The target is a MATH domain-containing protein, or possibly one domain of it. Its binding site is built mostly from loops, with a few helical residues, and mixes charged and aromatic side chains.

Target sequence: MGMYTELVCAFELIKETPSHIIETLEFMSGQRDEHPDELPDHKLFSGGSRWKWMLQSDSYYFDGKTHSEIVNDTLVGGRYVTIRCNLKNYDNEIESFIEWISPFIYKKDEEYFIGYKRYEEDKEPELIFV

The starting binder is an 88-residue minibinder: HHISPEENARLLAENLAREAEIEAQIDEVLAEMTQPEIDLAAVVWAGEAGSPRAEELEQILNELWKRFKALFLADVEVDYRIAWLRQQ

Here is the predicted structure of the unmutated complex.
């Protein structure tokens, strides 16, 4: 019986993404030490503080080490998010995160694939489409 | 079996209670970080990143981070024990 679920995904943010969304992602990824000026209005950020660590959370139940970041790619232009983390997901933080960020993802087609989540005892991942 | 079903159930209950206690302490530490994180943002915005106040806030956050890390490692350890007990 396992306890952890991995989240592995990547996507580009639309250029209209508000700065407070970007700042919140930077804080969640550990690229920003100070709290965002304004938290987004979403259930992910209400009720608890687990959102702060979820993208940096790690364990020894998965072979891939946690690495989550936002980069501004000056060669192609745009902000890119890369996420590899694992967490207990007790309050469906993964689902809430995807729901929250989905409007800001640059979608290249309908039902756009961004990655997967996998419970540690499952052989197959659950694919994530936005 | 290395332990009886009755002993296994007792140990599982103990570790589940410990995990819940650790989870609650993690929630508390993460919440305690919020005000210092907000205060640090204000100090940095004011151009005072190297000031005595910024250093005080960074020290507070460093101590909270150490406590969080210890709780996180304890949480992973108790989760491993729970998984083992459930497989018996």
């Amino acid at each position: 019986m396992g306890m952890y679920t991995e989240l592995v995904c990547a996507f580009e943010l639309i250029k209209e993404t508000p700065s407070h969304i970007i700042e919140t992602l930077e804080f969640m990824s550990g690229q920003r030490d100070e709290h965002p000026d304004e938290l987004p209005d979403h259930k992910l950020f209400s009720g608890g503080s687990r959102w702060k660590w979820m993208l940096q959370s790690d364990s020894y139940y998965f072979d891939g080490k946690t690495h989550s970041e936002i980069v501004n790619d000056t060669l192609v232009g745009g902000r890119y998010v890369t996420i590899r983390c694992n967490l207990k997901n007790y309050d469906n933080e993964i689902e809430s995160f995807i729901e929250w960020i989905s409007p800001f993802i640059y979608k290249k087609d309908e039902e756009y694939f961004i990655g997967y989540k996998r419970y540690e005892e499952d052989k197959e991942p659950e694919l994530i489409f936005v | 079996h290395h332990i009886s079903p009755e002993e296994n159930a007792r140990l599982l209950a103990e570790n589940l209670a410990r995990e819940a206690e650790i989870e609650a302490q993690i929630d508390e530490v993460l919440a305690e970080m919020t005000q210092p994180e907000i205060d640090l943002a204000a100090v940095v915005w004011a151009g005072e990143a190297g000031s005595p106040r910024a250093e005080e806030l960074e020290q507070i956050l460093n101590e909270l981070w150490k406590r969080f890390k210890a709780l996180f490692l304890a949480d992973v350890e108790v989760d491993y024990r729970i998984a083992w007990l459930r497989q018996q």

Two binder helices meet the site. On helix 1, E19, E23, D27 and E37 form salt bridges with a basic group of target residues, R50, K52 and K88. On helix 2, W65 and F68 rest against target W53, V76 touches target Y60, and D75 and D79 pair with target K88. Every structure here, and every gain, loss or lack of change, is estimated by computation rather than measured. Each round tests a replacement in the parent sequence, meaning the best design so far.

Round 1 makes the replacement E58R on helix 2, where the glutamate has no stable contact with the target. Predicted affinity rises sharply, and E58R enters the parent sequence. The arginine forms a salt bridge with target D37, and binder V44 gains contact with target E38. Reversing the charge probably turns repulsion from this acidic loop into attraction.

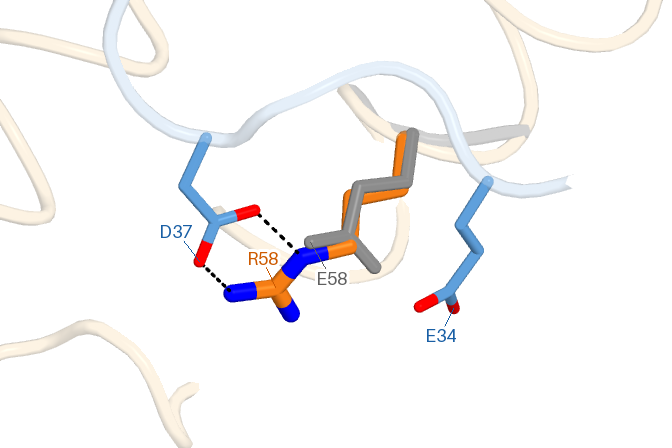
E58R near target E34 and D37, with the earlier binder overlaid on the new pose; the old side chain is gray, the new one orange and target residues blue. Here and below, any dashes link polar atoms that lie close in one sampled model; the discussion ignores those that don't recur across predictions.

Round 2 tests V44P on helix 1. The valine lies against target D37 and E38. The replacement is predicted to be deleterious, so valine stays. Proline keeps no consistent contact with the target, and because it lacks a backbone amide hydrogen, it may also disturb the helix.

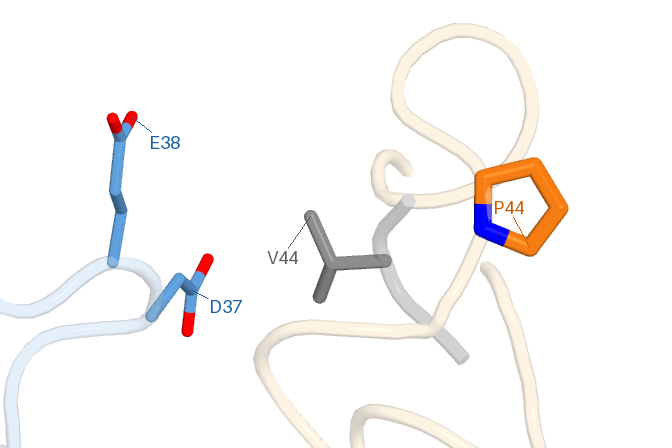
V44P beside target D37 and E38.

In round 3, Y80F removes the hydroxyl from a helix 2 tyrosine that rests on target Y60. Predicted affinity is essentially unchanged, and the parent sequence keeps tyrosine. Phenylalanine makes the same contact, which suggests that the hydroxyl contributes little.

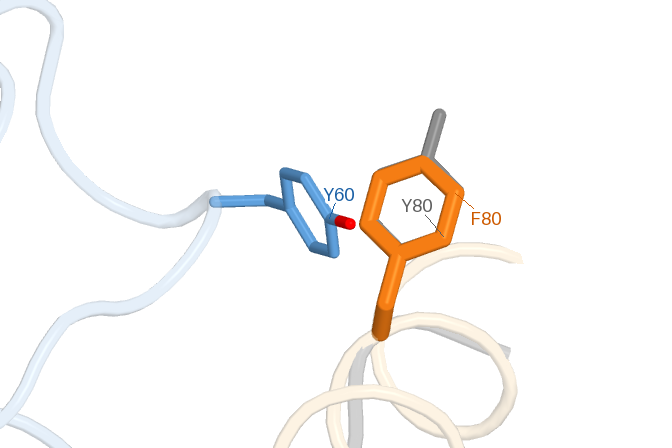
Y80F beside target Y60.

Round 4 reverses a charge on helix 1 with E37R. The glutamate touches and hydrogen-bonds to target H35 and forms a salt bridge with target K52. Predicted affinity falls, and the replacement is dropped. Arginine instead contacts target L39 and S46 and hydrogen-bonds to the backbone of F45 and S46. These contacts apparently cannot repay the loss of the old ones, and a positive charge near K52 may add a penalty.

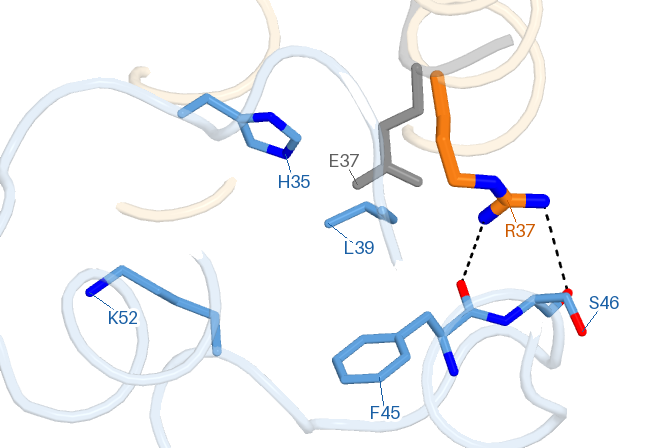
E37R among target H35, L39, F45, S46 and K52.

Round 5 tries L30Y on helix 1, where leucine only grazes target G48, S49 and R50. This is predicted to be deleterious and is not kept. Tyrosine presses against target S49 and K52, while binder R86 picks up target M1. The added contacts do not explain the decline, though the ring may be too bulky to sit comfortably against this loop.

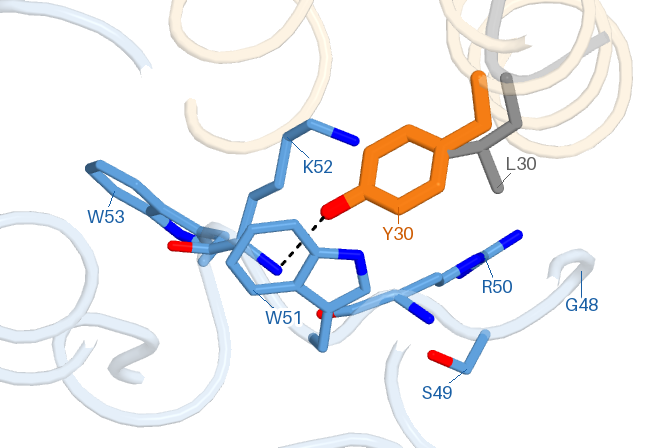
L30Y along the target segment from G48 to W53.

Round 6 makes L30F, replacing the same leucine at the edge of target G48 to R50. Predicted affinity falls steeply, so leucine remains. Phenylalanine lies against target S49, R50 and K52, and binder V44 loses contact with target E38. Both aromatic replacements fare worse than leucine, consistent with a rigid ring nudging the binder out of position. Why phenylalanine costs more than tyrosine is unclear.

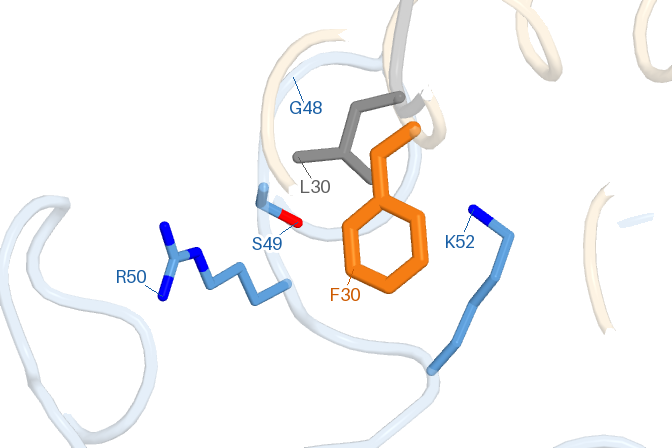
L30F with target G48, S49, R50 and K52.

In round 7 the replacement is L40R, at a helix 1 leucine that leans on target D37. The predicted effect is deleterious, and the parent sequence stands. Arginine keeps that contact and adds a salt bridge to D37, but binder V44 no longer touches the aspartate. Since binder R58 already pairs with D37, another arginine may compete for it while disrupting nearby packing.

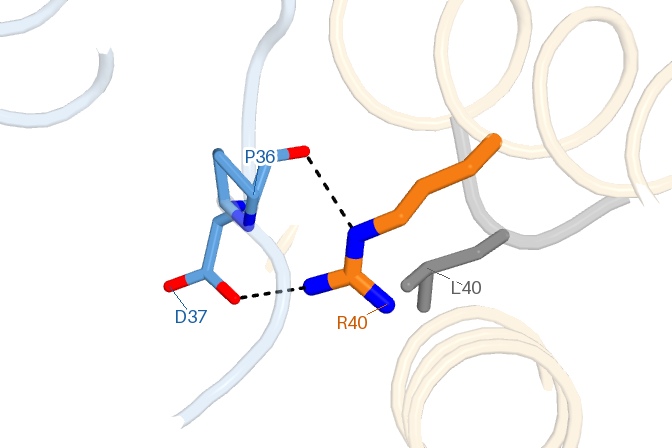
L40R next to target P36 and D37.

Round 8 examines D27Y on helix 1, where aspartate forms a salt bridge with target R50. Predicted affinity falls, and aspartate is retained. Tyrosine only brushes target G48, R50, Y90 and D91. The likely cost is a charge pair given up for very little packing.

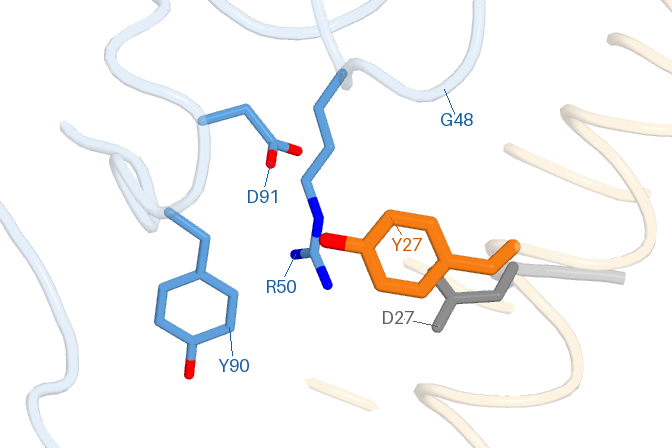
D27Y with target G48, R50, Y90 and D91.

Round 9 introduces V76E on helix 2, replacing a valine in contact with target Y60. The replacement is predicted to be beneficial and joins E58R in the parent sequence. Glutamate hydrogen-bonds to target W53, S57 and the backbone of D58, and also rests against D58. Binder L73 gains contact with W53. The longer, polar side chain seems to reach hydrogen-bond donors that valine cannot use.

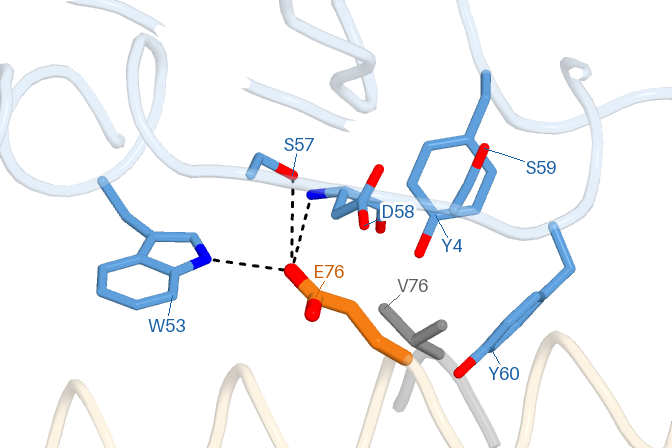
V76E amid target Y4, W53, S57, D58, S59 and Y60.

In round 10, W65F shrinks a helix 2 ring that sits against target F27, K52 and W53. The predicted effect is neutral, and tryptophan stays. Phenylalanine holds F27 and K52 but not W53, which binder F68 now touches. That neighbor may compensate for the smaller ring.

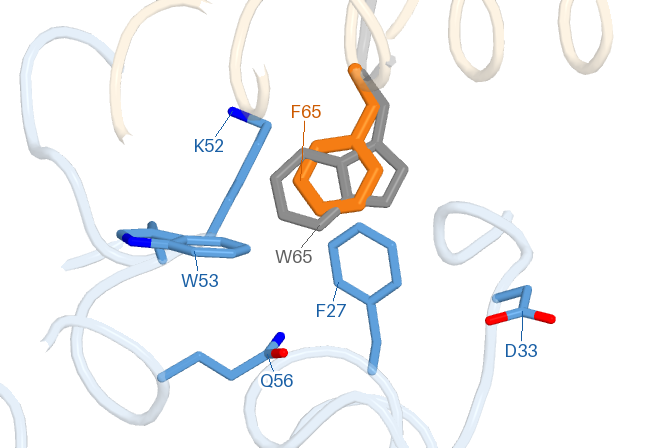
W65F with target F27, D33, K52, W53 and Q56.

Round 11 tests L61N, at a helix 2 leucine lying against target H35. Predicted affinity holds level, so the replacement is not carried forward. Asparagine still touches H35. Elsewhere, binder L30 gains target S49 and binder F68 gains target R50, while binder I26 loses R50. The H35 contact apparently does not require a hydrophobic side chain.

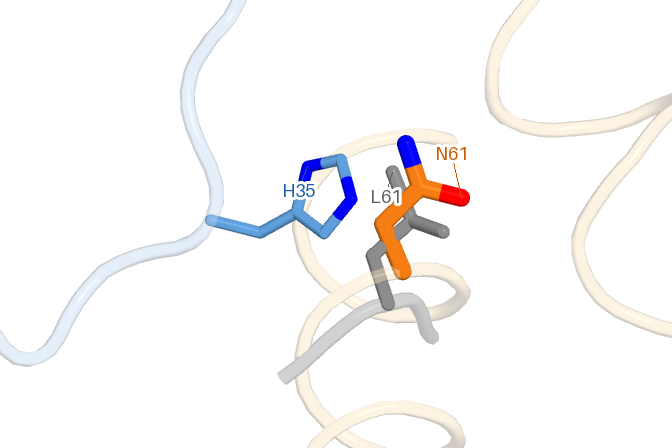
L61N beside target H35.

Round 12 makes L73R on helix 2, where leucine touches target W53. This is predicted to be neutral, and leucine is kept. Arginine also lies against W53, perhaps using its aliphatic stem much as leucine uses its branches. A salt bridge appears between binder K69 and target D33, without evident net benefit.

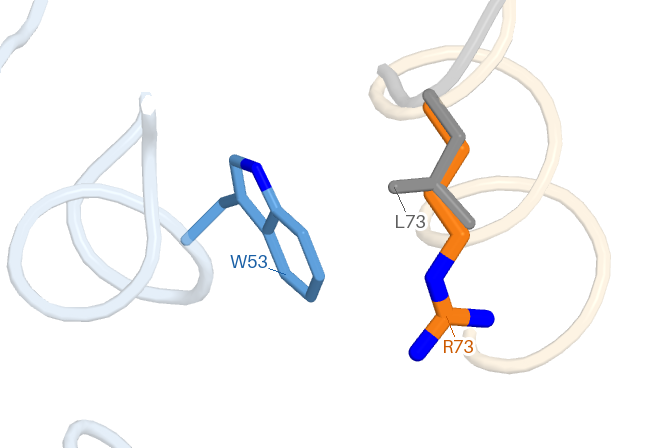
L73R beside target W53.

In round 13, D75V replaces a helix 2 aspartate that pairs with target K88. Predicted affinity scarcely moves, and the parent sequence is unchanged. Valine loses the salt bridge and makes only glancing contact with the lysine. Binder E19, E23 and D79 are also partners of K88, which may make this pairing dispensable.

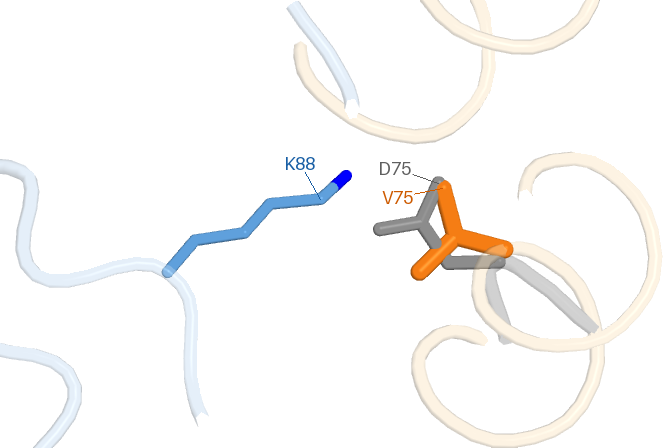
D75V near target K88.

Round 14 tries F68L on helix 2. In the parent sequence, this phenylalanine rests against target K52. Predicted affinity rises, and F68L is carried forward with E58R+V76E. Leucine hardly reaches K52, so the contacts do not account for the gain. One possibility is that a smaller side chain lets its neighbors settle more easily against the target.

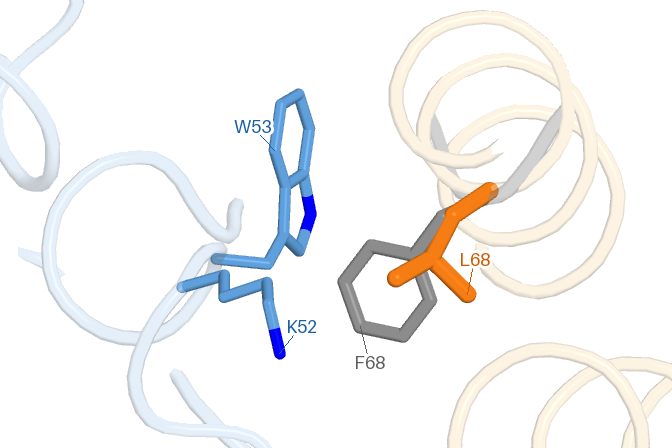
F68L with target K52 and W53.

Round 15 returns to the helix 2 tyrosine on target Y60, with Y80K. The replacement is predicted to be neutral and is not adopted. Lysine forms a salt bridge with target D58 and lies along S59 and Y60, while binder E76 adds packing against target S57. The new charge pair may simply offset the lost ring.

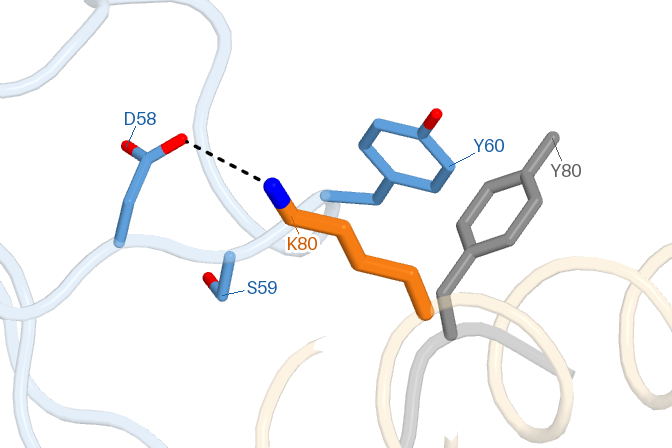
Y80K with target D58, S59 and Y60.

Round 16 tests E19Y on helix 1, where glutamate forms a salt bridge with target K88. Predicted affinity stays about the same, and glutamate remains. Tyrosine hydrogen-bonds to K88 and to the backbone of target M1, and also leans on M1. Binder L16 and D79 gain contacts with M1, but binder W65 loses target W53. The gains and losses plausibly cancel.

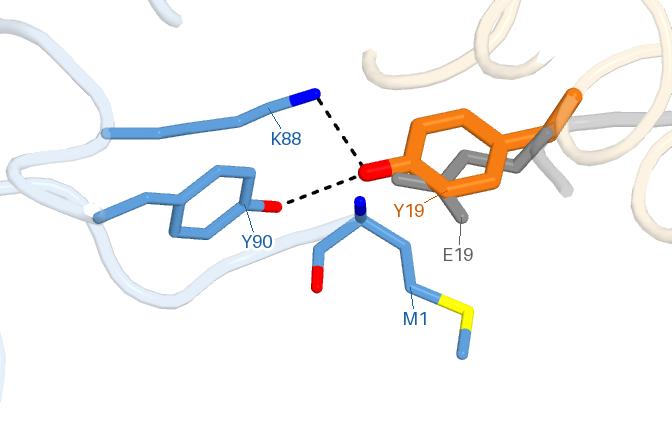
E19Y with target M1, K88 and Y90.

The best design of the series is E58R+F68L+V76E. It is predicted to be far better than the starting binder, and its interface is modelled with confidence.

Final sequence: HHISPEENARLLAENLAREAEIEAQIDEVLAEMTQPEIDLAAVVWAGEAGSPRAEELRQILNELWKRLKALFLADEEVDYRIAWLRQQ

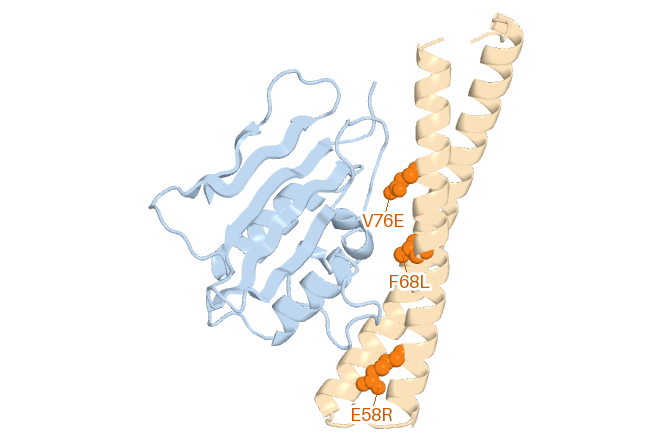
The whole final complex, with the target pale blue, the binder pale orange and the side chains changed by E58R+F68L+V76E as orange spheres.

Against this target, the predictions favor a binder that matches charge patch by patch. The target's acidic loop calls for arginine at binder position 58 to pair with D37, with binder L40 and V44 packing alongside. The basic residues call for carboxylates, notably binder D27 opposite target R50, and binder E37 opposite target K52 and H35. Glutamate is also favored at position 76, where it hydrogen-bonds to target W53, S57 and the D58 backbone. Binder E23, F72 and D79 contribute further contacts in the model, but their importance is untested.

Around target K52 and W53, the predictions favor moderate bulk: either tryptophan or phenylalanine at binder position 65, and leucine over an aromatic ring at positions 30 and 68. Positions 19, 61, 73, 75 and 80 tolerate the replacements tried, with no predicted gain. The changes to avoid are a ring at 30, proline at 44, arginine at 40, and replacing the acids at 27 and 37 with tyrosine and arginine respectively. A new contact, even a salt bridge, does not by itself raise predicted affinity, and it has to be weighed against what it displaces.